# Mutational analysis of an antibody Fv designed against a Lacal_2735 family protein

Target, a bacterial Lacal_2735 family protein: MFGWLRRNPKKKLELQYAQKLEAARDAQRNGDIQSFATLTSEAEEILKELDRLAEAAQDDCGQA

Starting Fv, with heavy (HC) and light (LC) chains each numbered sequentially: VH: QITLKESGPTLVKPTQTLTLTCSFSGFSLSDRGVIVGWIRQPPGKALEWLALIGWNDGKAHTTSLKTRLTISKDTSKNQVVLTMTNMDPVDTATYYCARVSISDPSLFYYVDIWGQGTTVTVSS VL: ELVLTQPPSVSAAPGQKVTISCSGSSSMSRRTAVSWYQQLPGTAPKLLIYDNNKRPSGIPDRFSGSKSGTSATLGITGLQTGDEADYYCGTGLHSSGGLVFGGGTELTVL

Computed backbone of the complex, before any changes:
């Protein structure tokens, strides 16, 4: 049951990050400074979460 | 050669409206991706970003001053204008016009060219 | 809100090396790009470093930049008395769509 909630959590965030960056590039191409700022800020938050997941995985692996 | 030059009053009284003009050469706001902004520096203090305007008339203003700031452009004159209402002695600063670029692929703004600055004193 | 923290001052003798740090608050990631500006006394700032470690044309290679995690570093080697200035880090990760600057670092060349 709970396996599907954990299925691809890192891959989901990676997809969201890539989508945010692509949207930010489109906002910049259109001169939409406000959308660019929002999208890049959201992408930075996703990247911080990906880094937390990577640190947790390294800690687990290092003890194995 | 790329240059930006600030012009406007050097002395204003409290409550007055400040209007500053940035005149630039060597590039155009009709050029795709071009951004011009304003940054100020109170005497002996740090740099503070105020506003940006882009080639496609996109605008941003620092949150704390948003209700007091207006930024506009005249592309045919190569000018950007900043208006700041209700001036106070704490707004005494050097005001810089700046050209802003974006790092690629990282997508972060940075200032590539600064104007010389104009010092504005707000005093009775 | 992103805050960039710099030491208020650093000093070193001519010919030596100095580093200036720039630490980002919790809004910053390891991917955030940092720029550095030199402000000589009585003058406008000038771009020294962009995108963490890139030098624009005309900036000598004794100025260098690096970033590790949420901390960026400006390095200056072969210090000259003409390097005596204020140095600012900055980035374009302001929540309202603009720029953020550090508090500045005063470099004294003794």
């Amino acid at each position: 049951m709970f396996g599907w909630l954990r299925r691809n959590p890192k891959k989901k965030l990676e997809l969201q990050y890539a989508q945010k960056l692509e949207a930010a590039r489109d906002a910049q191409r259109n001169g939409d400074i406000q959308s660019f700022a929002t999208l890049t800020s959201e992408a930075e938050e996703i990247l911080k979460e990906l880094d937390r997941l990577a640190e947790a995985a390294q800690d687990d692996c290092g003890q194995a | 050669q790329i240059t930006l030059k600030e012009s406007g009053p050097t002395l204003v009284k409290p409550t007055q409206t400040l209007t500053l003009t940035c005149s630039f050469s060597g590039f155009s706001l009709s050029d795709r991706g071009v951004i011009v902004g304003w940054i100020r520096q109170p005497p002996g203090k740090a740099l503070e970003w105020l506003a940006l305007i882009g080639w496609n008339d996109g605008k941003a203003h620092t949150t704390s001053l948003k209700t007091r700031l207006t930024i506009s452009k005249d592309t045919s004159k190569n000018q950007v204008v900043l208006t700041m209402t209700n001036m106070d002695p704490v707004d005494t600063a050097t005001y810089y016009c700046a050209r802003v670029s974006i790092s690629d692929p990282s997508l972060f703004y940075y200032v590539d060219i600064w104007g010389q600055g104009t010092t504005v004193t707000v005093s009775s | 809100e992103l805050v960039l923290t710099q030491p208020p001052s650093v000093s070193a003798a001519p010919g030596q090396k100095v580093t200036i740090s720039c630490s980002g608050s919790s809004s910053m990631s390891r991917r955030t790009a940092v720029s550095w500006y030199q402000q000589l006394p009585g003058t406008a700032p000038k771009l020294l470093i962009y995108d963490n470690n890139k030098r624009p044309s005309g900036i000598p290679d004794r100025f260098s930049g690096s970033k590790s995690g949420t901390s960026a570093t400006l390095g200056i080697t072969g210090l000259q008395t003409g390097d005596e200035a204020d140095y600012y880090c900055g980035t374009g990760l302001h929540s309202s769509g603009g720029l953020v600057f550090g508090g500045g670092t005063e470099l004294t060349v003794l």

All structures and binding changes were computed with a model, and none was measured.

## 1. LC R30E

LC Arg30, in CDR-L1, lay against target Asp51 and formed a salt bridge with it. The R30E mutation compromised predicted affinity, and the starting Fv remained the parent sequence. The variant could not be placed reliably on the target. Reversing the charge probably turned an attraction to Asp51 into a repulsion.

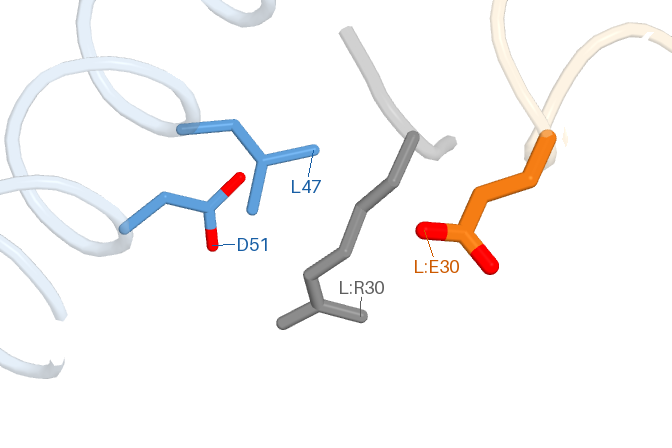
LC R30E near target Leu47 and Asp51, with the old side chain in gray, the new one in orange and target residues in blue. Dashes in these pictures mark polar contacts in a single prediction; the discussion ignores those that don't recur across predictions.

## 2. HC G58F + A60S

In CDR-H2, HC Gly58 grazed target Gly31 and Ile33, while HC Ala60 grazed target Ile33 and Gln34. In the parent sequence, G58F + A60S appeared unfavorable to modelled binding. No dependable binding geometry emerged. A phenyl ring may fit poorly in place of a loop glycine, although the two mutations were not separated.

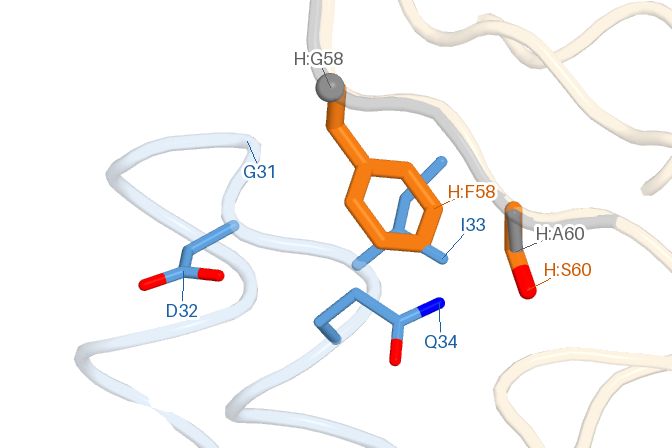
HC G58F + A60S, superimposed on the parent pose, with target Gly31, Asp32, Ile33 and Gln34.

## 3. HC I35T

HC Ile35, in CDR-H1, made only marginal contact with target Gln28. The predicted grip of the I35T variant neither tightened nor loosened appreciably, and the parent sequence was kept. Threonine touched Gln28 just as lightly. Elsewhere, the HC gained hydrogen bonds to target Arg29 and Asn30 while LC Ser29 and Leu93 lost interactions with target Glu44, changes that may have offset each other.

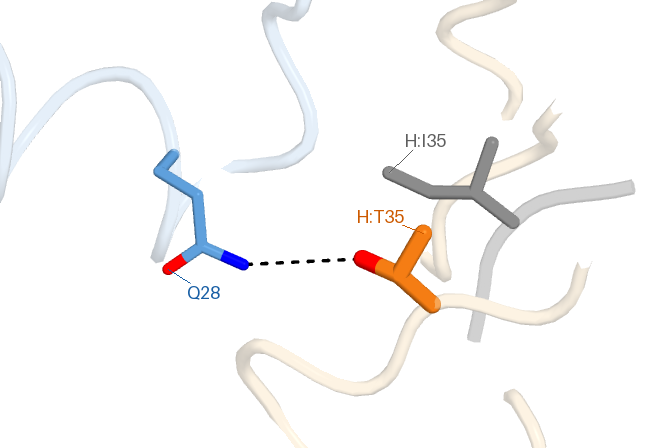
HC I35T beside target Gln28.

## 4. HC G58N + LC T32H

HC Gly58 skimmed target Gly31 and Ile33, and LC Thr32 was hydrogen-bonded to target Glu44. G58N + T32H was predicted to render the binder less potent. Its placement was uncertain, so the cost could reflect loss of the flexible glycine, loss of the threonine hydroxyl, or both.

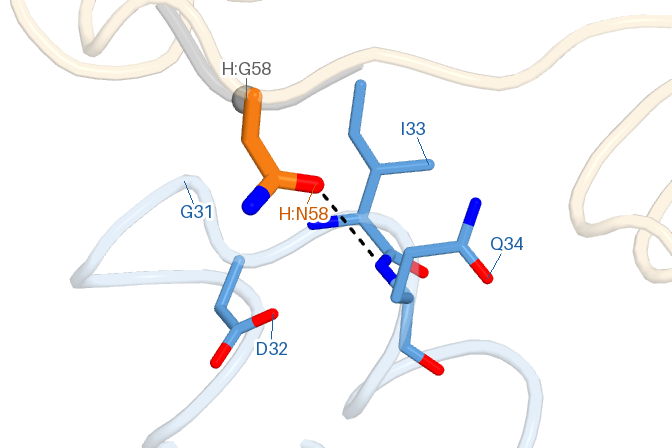
HC G58N near target Gly31, Asp32, Ile33 and Gln34.

## 5. LC R31Y

LC Arg31 rested on target Leu47. With R31Y, computed affinity slipped. The model gave no trustworthy arrangement of the complex. A rigid ring may substitute poorly for the long, flexible arginine, and the positive charge may also have suited this acidic stretch of helix.

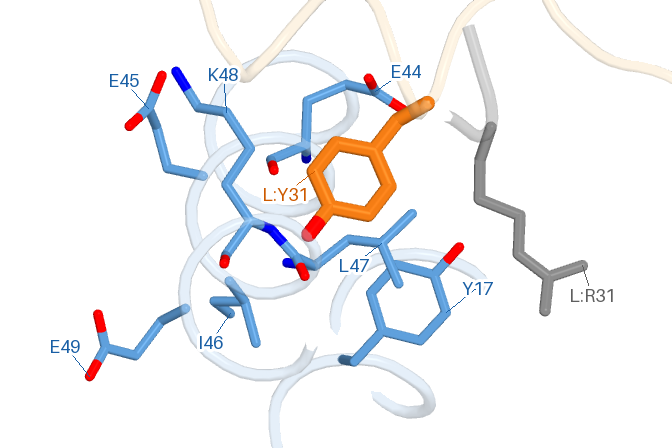
LC R31Y, superimposed on the parent pose, with target Tyr17 and Glu44 through Glu49.

## 6. HC G54K + K59Y

HC Gly54 and Lys59 both brushed target Ile33, and the lysine also reached target Gln34. G54K + K59Y severely compromised predicted affinity. No reliable pose was obtained. There may have been no room for a lysine in place of glycine, but the tyrosine could also have contributed.

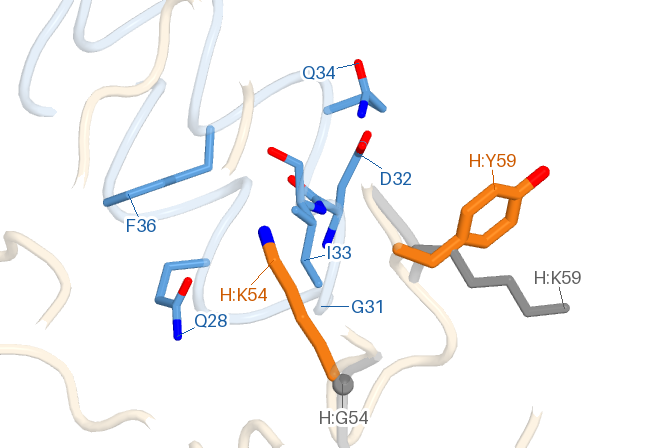
HC G54K + K59Y, superimposed on the parent pose, with target Gln28, Gly31 through Gln34, and Phe36.

## 7. HC D104E + Y109L

In CDR-H3, HC Asp104 formed a salt bridge with target Arg25, while HC Tyr109 hydrogen-bonded to target Gln28 and leaned on target Phe36. The pair of mutations seemed unfavorable to computed binding. The new contacts could not be assigned. Leucine lacks the ring and hydroxyl of tyrosine, and glutamate holds its charge farther out than aspartate, so either could have disturbed the fit.

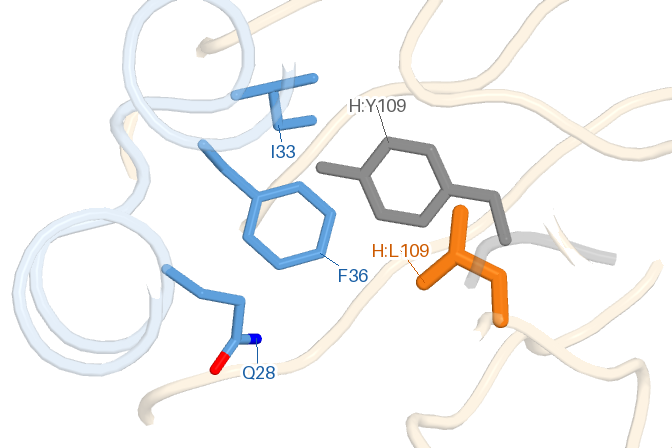
HC Y109L near target Gln28, Ile33 and Phe36.

## 8. HC A60I + I102V

HC Ala60 scarcely reached target Ile33 and Gln34, whereas HC Ile102 sat against target Gln28 and Phe36. The predicted grip of the A60I + I102V variant tightened, and it became the parent sequence. HC Ile60 now packed against Ile33 and Gln34, and HC Val102 kept its predecessor's partners, although the HC Pro105 backbone lost a hydrogen bond to target Arg25. Better burial of Ile33 is a plausible explanation, but neither mutation was tested alone.

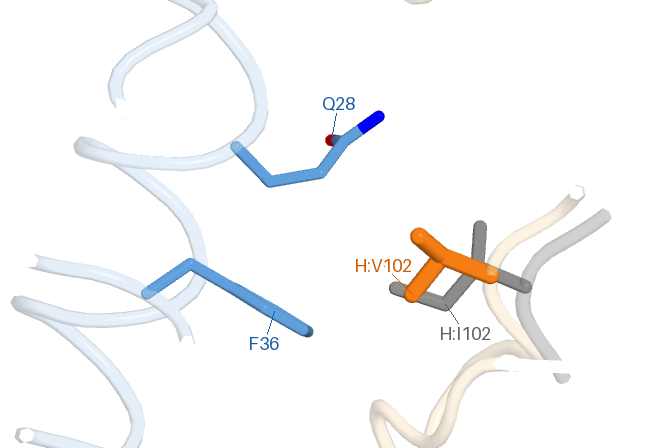
HC I102V beside target Gln28 and Phe36.

## 9. HC V102A + LC L93Y

HC Val102 contacted target Gln28 and Phe36, and LC Leu93, in CDR-L3, lay against target Glu44. V102A + L93Y rendered the binder far less potent in the model. The complex was poorly defined. Alanine may have been too short to cover Phe36, or tyrosine too bulky beside the target helix.

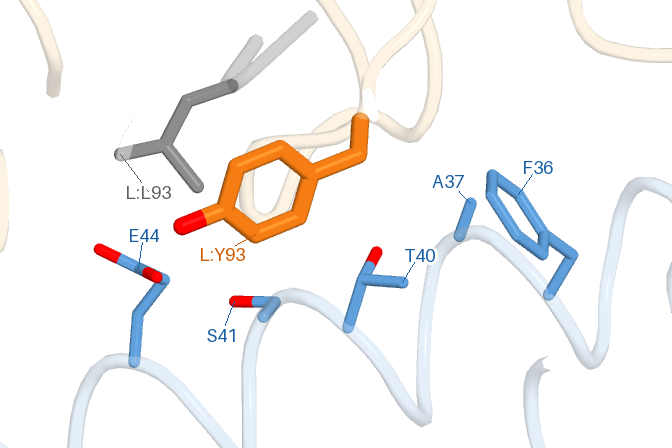
LC L93Y, superimposed on the parent pose, with target Phe36, Ala37, Thr40, Ser41 and Glu44.

## 10. LC G97R

LC Gly97 made glancing contact with target Ala37. When G97R was introduced, predicted affinity fell. The arginine found no consistent partner, although HC Pro105 regained its hydrogen bond to target Arg25. These contacts did not explain the decline, which may reflect a need for glycine in the loop.

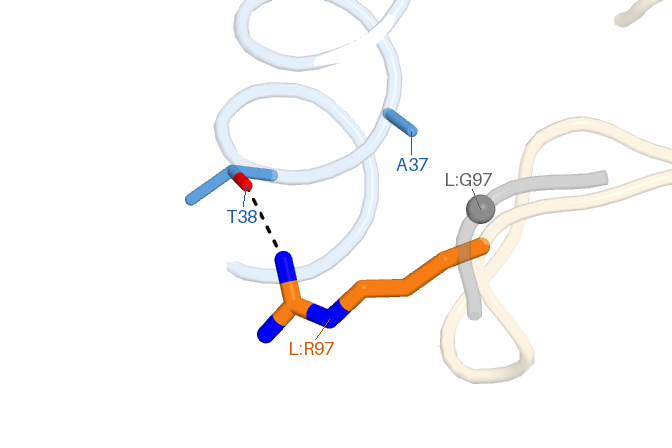
LC G97R near target Ala37 and Thr38.

## 11. HC W55S + V100I

HC Trp55 lay over target Asn30 and Gly31, while HC Val100 had no stable contact with the target. W55S + V100I boosted predicted affinity and was carried forward. HC Ser55 only grazed the same residues, and HC Ile100 still had no regular partner. However, HC Asn56 traded its hydrogen bond to target Asn30 for a backbone-to-backbone bond with target Gly31, and the backbones of HC Gly33 and Pro105 bonded to target Arg29 and Arg25, respectively. Removing the indole may have let the loops settle closer, though an indirect effect of V100I is also possible.

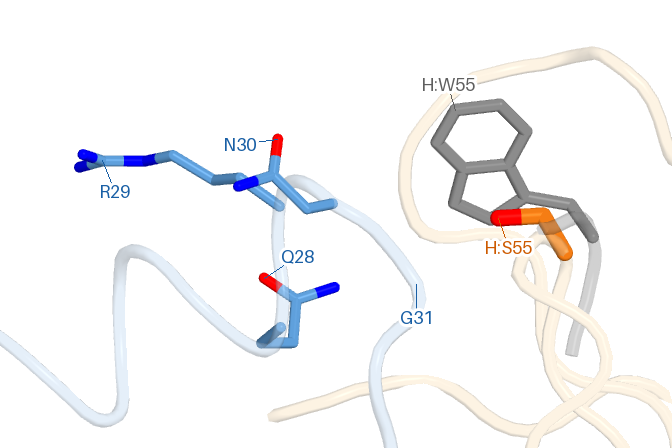
HC W55S near target Gln28, Arg29, Asn30 and Gly31.

## 12. LC S29H + H94F

In this parent sequence, LC Ser29 lightly touched target Glu44 and Leu47, and LC His94 rested on target Thr40. S29H + H94F appeared strongly unfavorable to modelled binding. LC His29 hydrogen-bonded to Glu44 and packed against it and Leu47, while LC Phe94 contacted Glu44 instead of Thr40. Enclosing a carboxylate with bulky rings may have cost more in lost hydration than the new contacts returned.

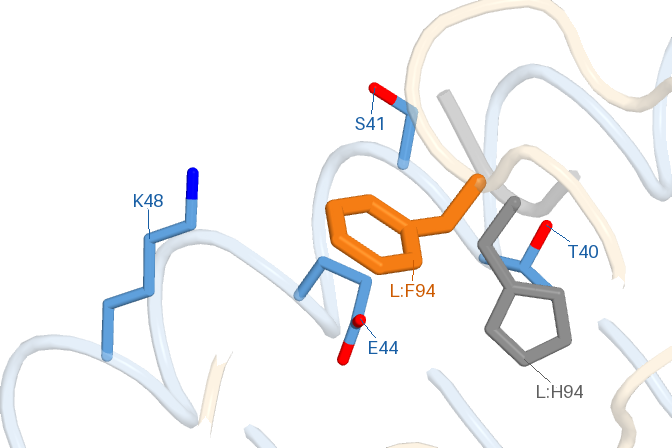
LC H94F near target Thr40, Ser41, Glu44 and Lys48.

## 13. HC S55G + LC H94F

HC Ser55 brushed target Asn30 and Gly31, and LC His94 contacted target Thr40. The computed grip of the S55G + H94F variant loosened. HC Gly55 grazed only Gly31, while LC Phe94 covered target Thr40, Ser41 and Glu44. Both designs containing H94F lost ground, suggesting that this polar patch disfavors phenylalanine, although each carried another mutation.

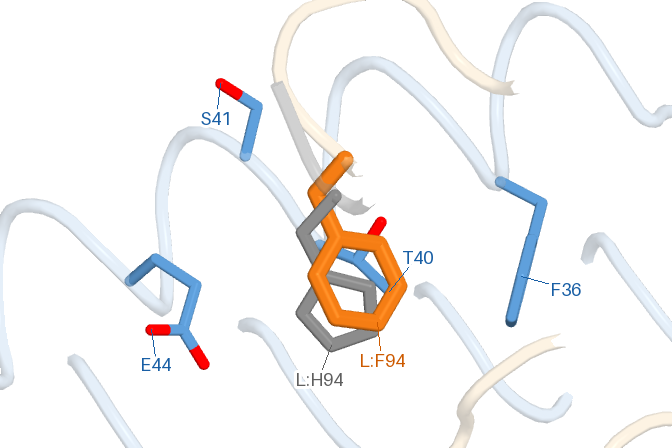
LC H94F near target Phe36, Thr40, Ser41 and Glu44.

## 14. HC N56Y

HC Asn56 nestled against target loop residues Gly31 and Asp32 and shared a backbone hydrogen bond with Gly31. N56Y was predicted to make the binder less potent. Tyrosine retained only the packing against Gly31, and the bond from HC Pro105 to target Arg25 also disappeared. The larger side chain probably prevented the close approach needed for backbone pairing.

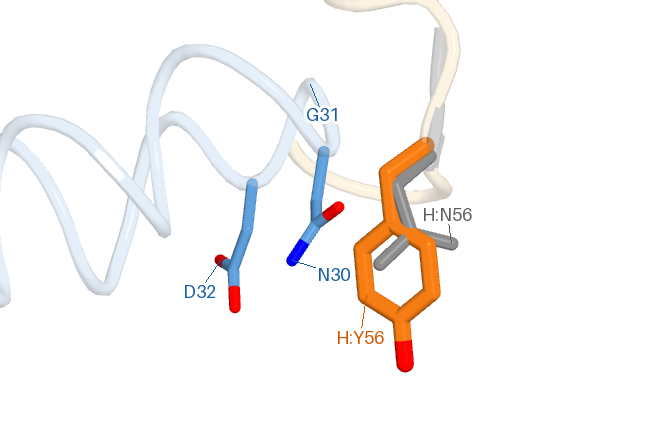
HC N56Y near target Asn30, Gly31 and Asp32.

## 15. LC L93E

By this stage, LC Leu93 no longer made persistent contact with the target. With L93E, predicted affinity climbed, and the variant became the parent sequence. Glutamate also lacked a steady partner, but LC Arg30 gained packing against target Leu47. Direct contacts did not explain the gain, which may have come from a small shift of the LC loops.

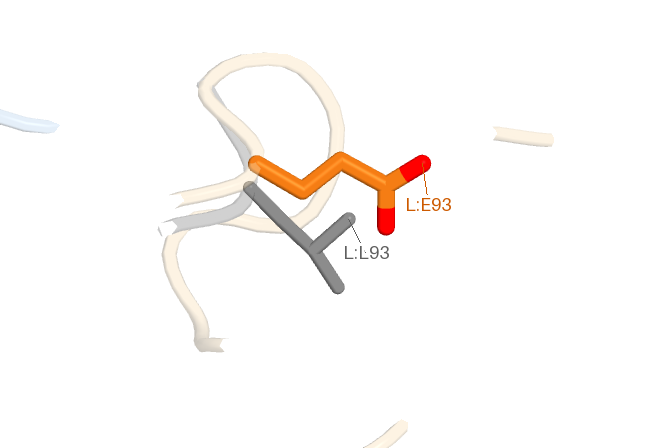
LC L93E, with no target residue near enough to be drawn.

## 16. LC R31L

LC Arg31 now hydrogen-bonded to target Tyr17 and lay against both it and target Leu47. The R31L mutation compromised expected affinity. Leucine made no lasting contact with the target, probably because it lacks both the reach and the hydrogen-bond donors of arginine.

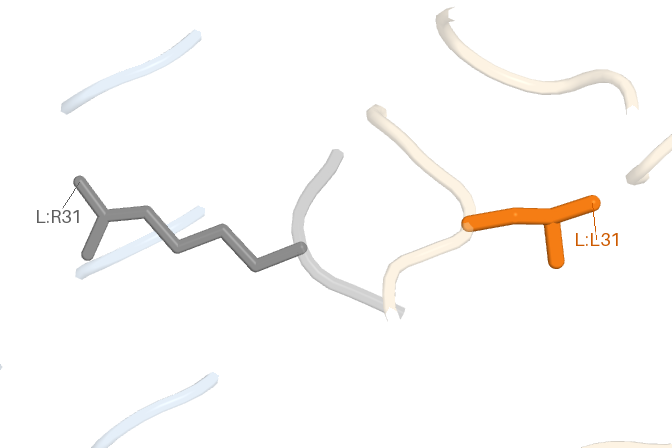
LC R31L, with the parent binder superimposed on the new pose and no target residue near enough to be drawn.

## 17. HC N56D + LC R31P

HC Asn56 engaged target Gly31 and Asp32, and LC Arg31 engaged target Tyr17 and Leu47. In the parent sequence, N56D + R31P seemed highly unfavorable to predicted binding. HC Asp56 bonded to the backbone of target Ile33 instead of Gly31 and brought a negative charge close to Asp32. LC Pro31 kept Leu47 but lost Tyr17. Charge repulsion and the missing Tyr17 interaction may both have contributed.

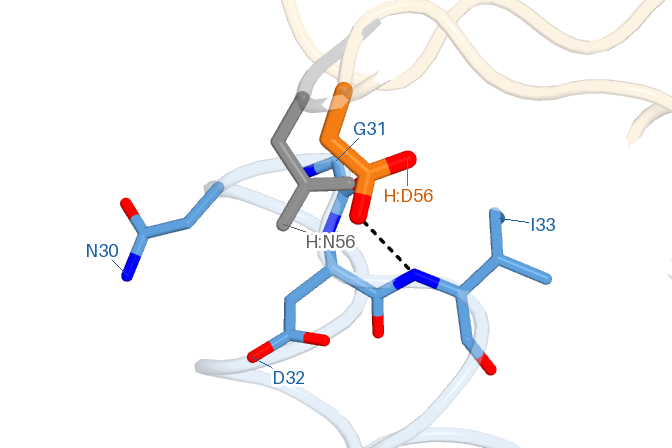
HC N56D near target Asn30, Gly31, Asp32 and Ile33.

## Final design and target preferences

Design 15 was the best overall, combining HC W55S + A60I + V100I + I102V with LC L93E. Its predicted binding was far better than that of the starting Fv, and its interface was modelled with moderate confidence.

Final sequence: VH: QITLKESGPTLVKPTQTLTLTCSFSGFSLSDRGVIVGWIRQPPGKALEWLALIGSNDGKIHTTSLKTRLTISKDTSKNQVVLTMTNMDPVDTATYYCARISVSDPSLFYYVDIWGQGTTVTVSS VL: ELVLTQPPSVSAAPGQKVTISCSGSSSMSRRTAVSWYQQLPGTAPKLLIYDNNKRPSGIPDRFSGSKSGTSATLGITGLQTGDEADYYCGTGEHSSGGLVFGGGTELTVL

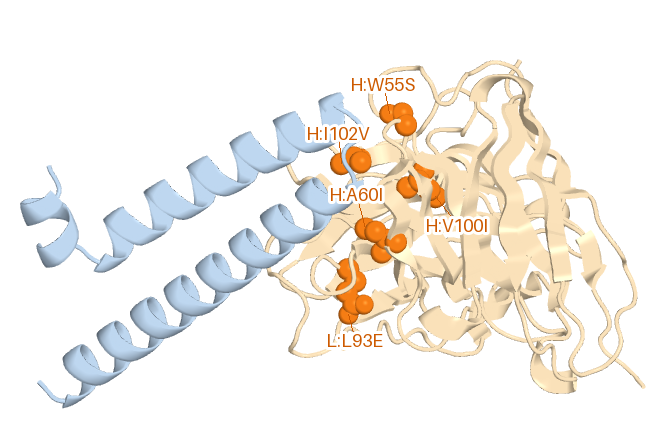
The final complex, with the target in pale blue, the binder in pale orange and side chains that differ from the start as orange spheres.

The predictions favored hydrophobic cover for target Ile33, from HC Ile35 and Ile60, and for target Phe36, from HC Val102, Leu107 and Tyr109. They also favored complementary charges, with HC Asp104 facing target Arg25 and LC Arg30 facing target Asp51. A long hydrogen-bond donor, LC Arg31, suited target Tyr17 and Leu47. Around target Arg29 to Asp32, the preference was for compact, neutral residues compatible with backbone pairing, namely HC Ser55 and Asn56, while the polar LC His94 suited target Thr40.

Single mutations argued against an acid at LC 30, tyrosine or leucine at LC 31, arginine at LC 97 and tyrosine at HC 56. Paired mutations argued, less directly, against replacing HC Gly54 or Gly58, trimming HC 102 to alanine or HC 109 to leucine, placing an acid beside target Asp32, and crowding target Glu44 with aromatic rings.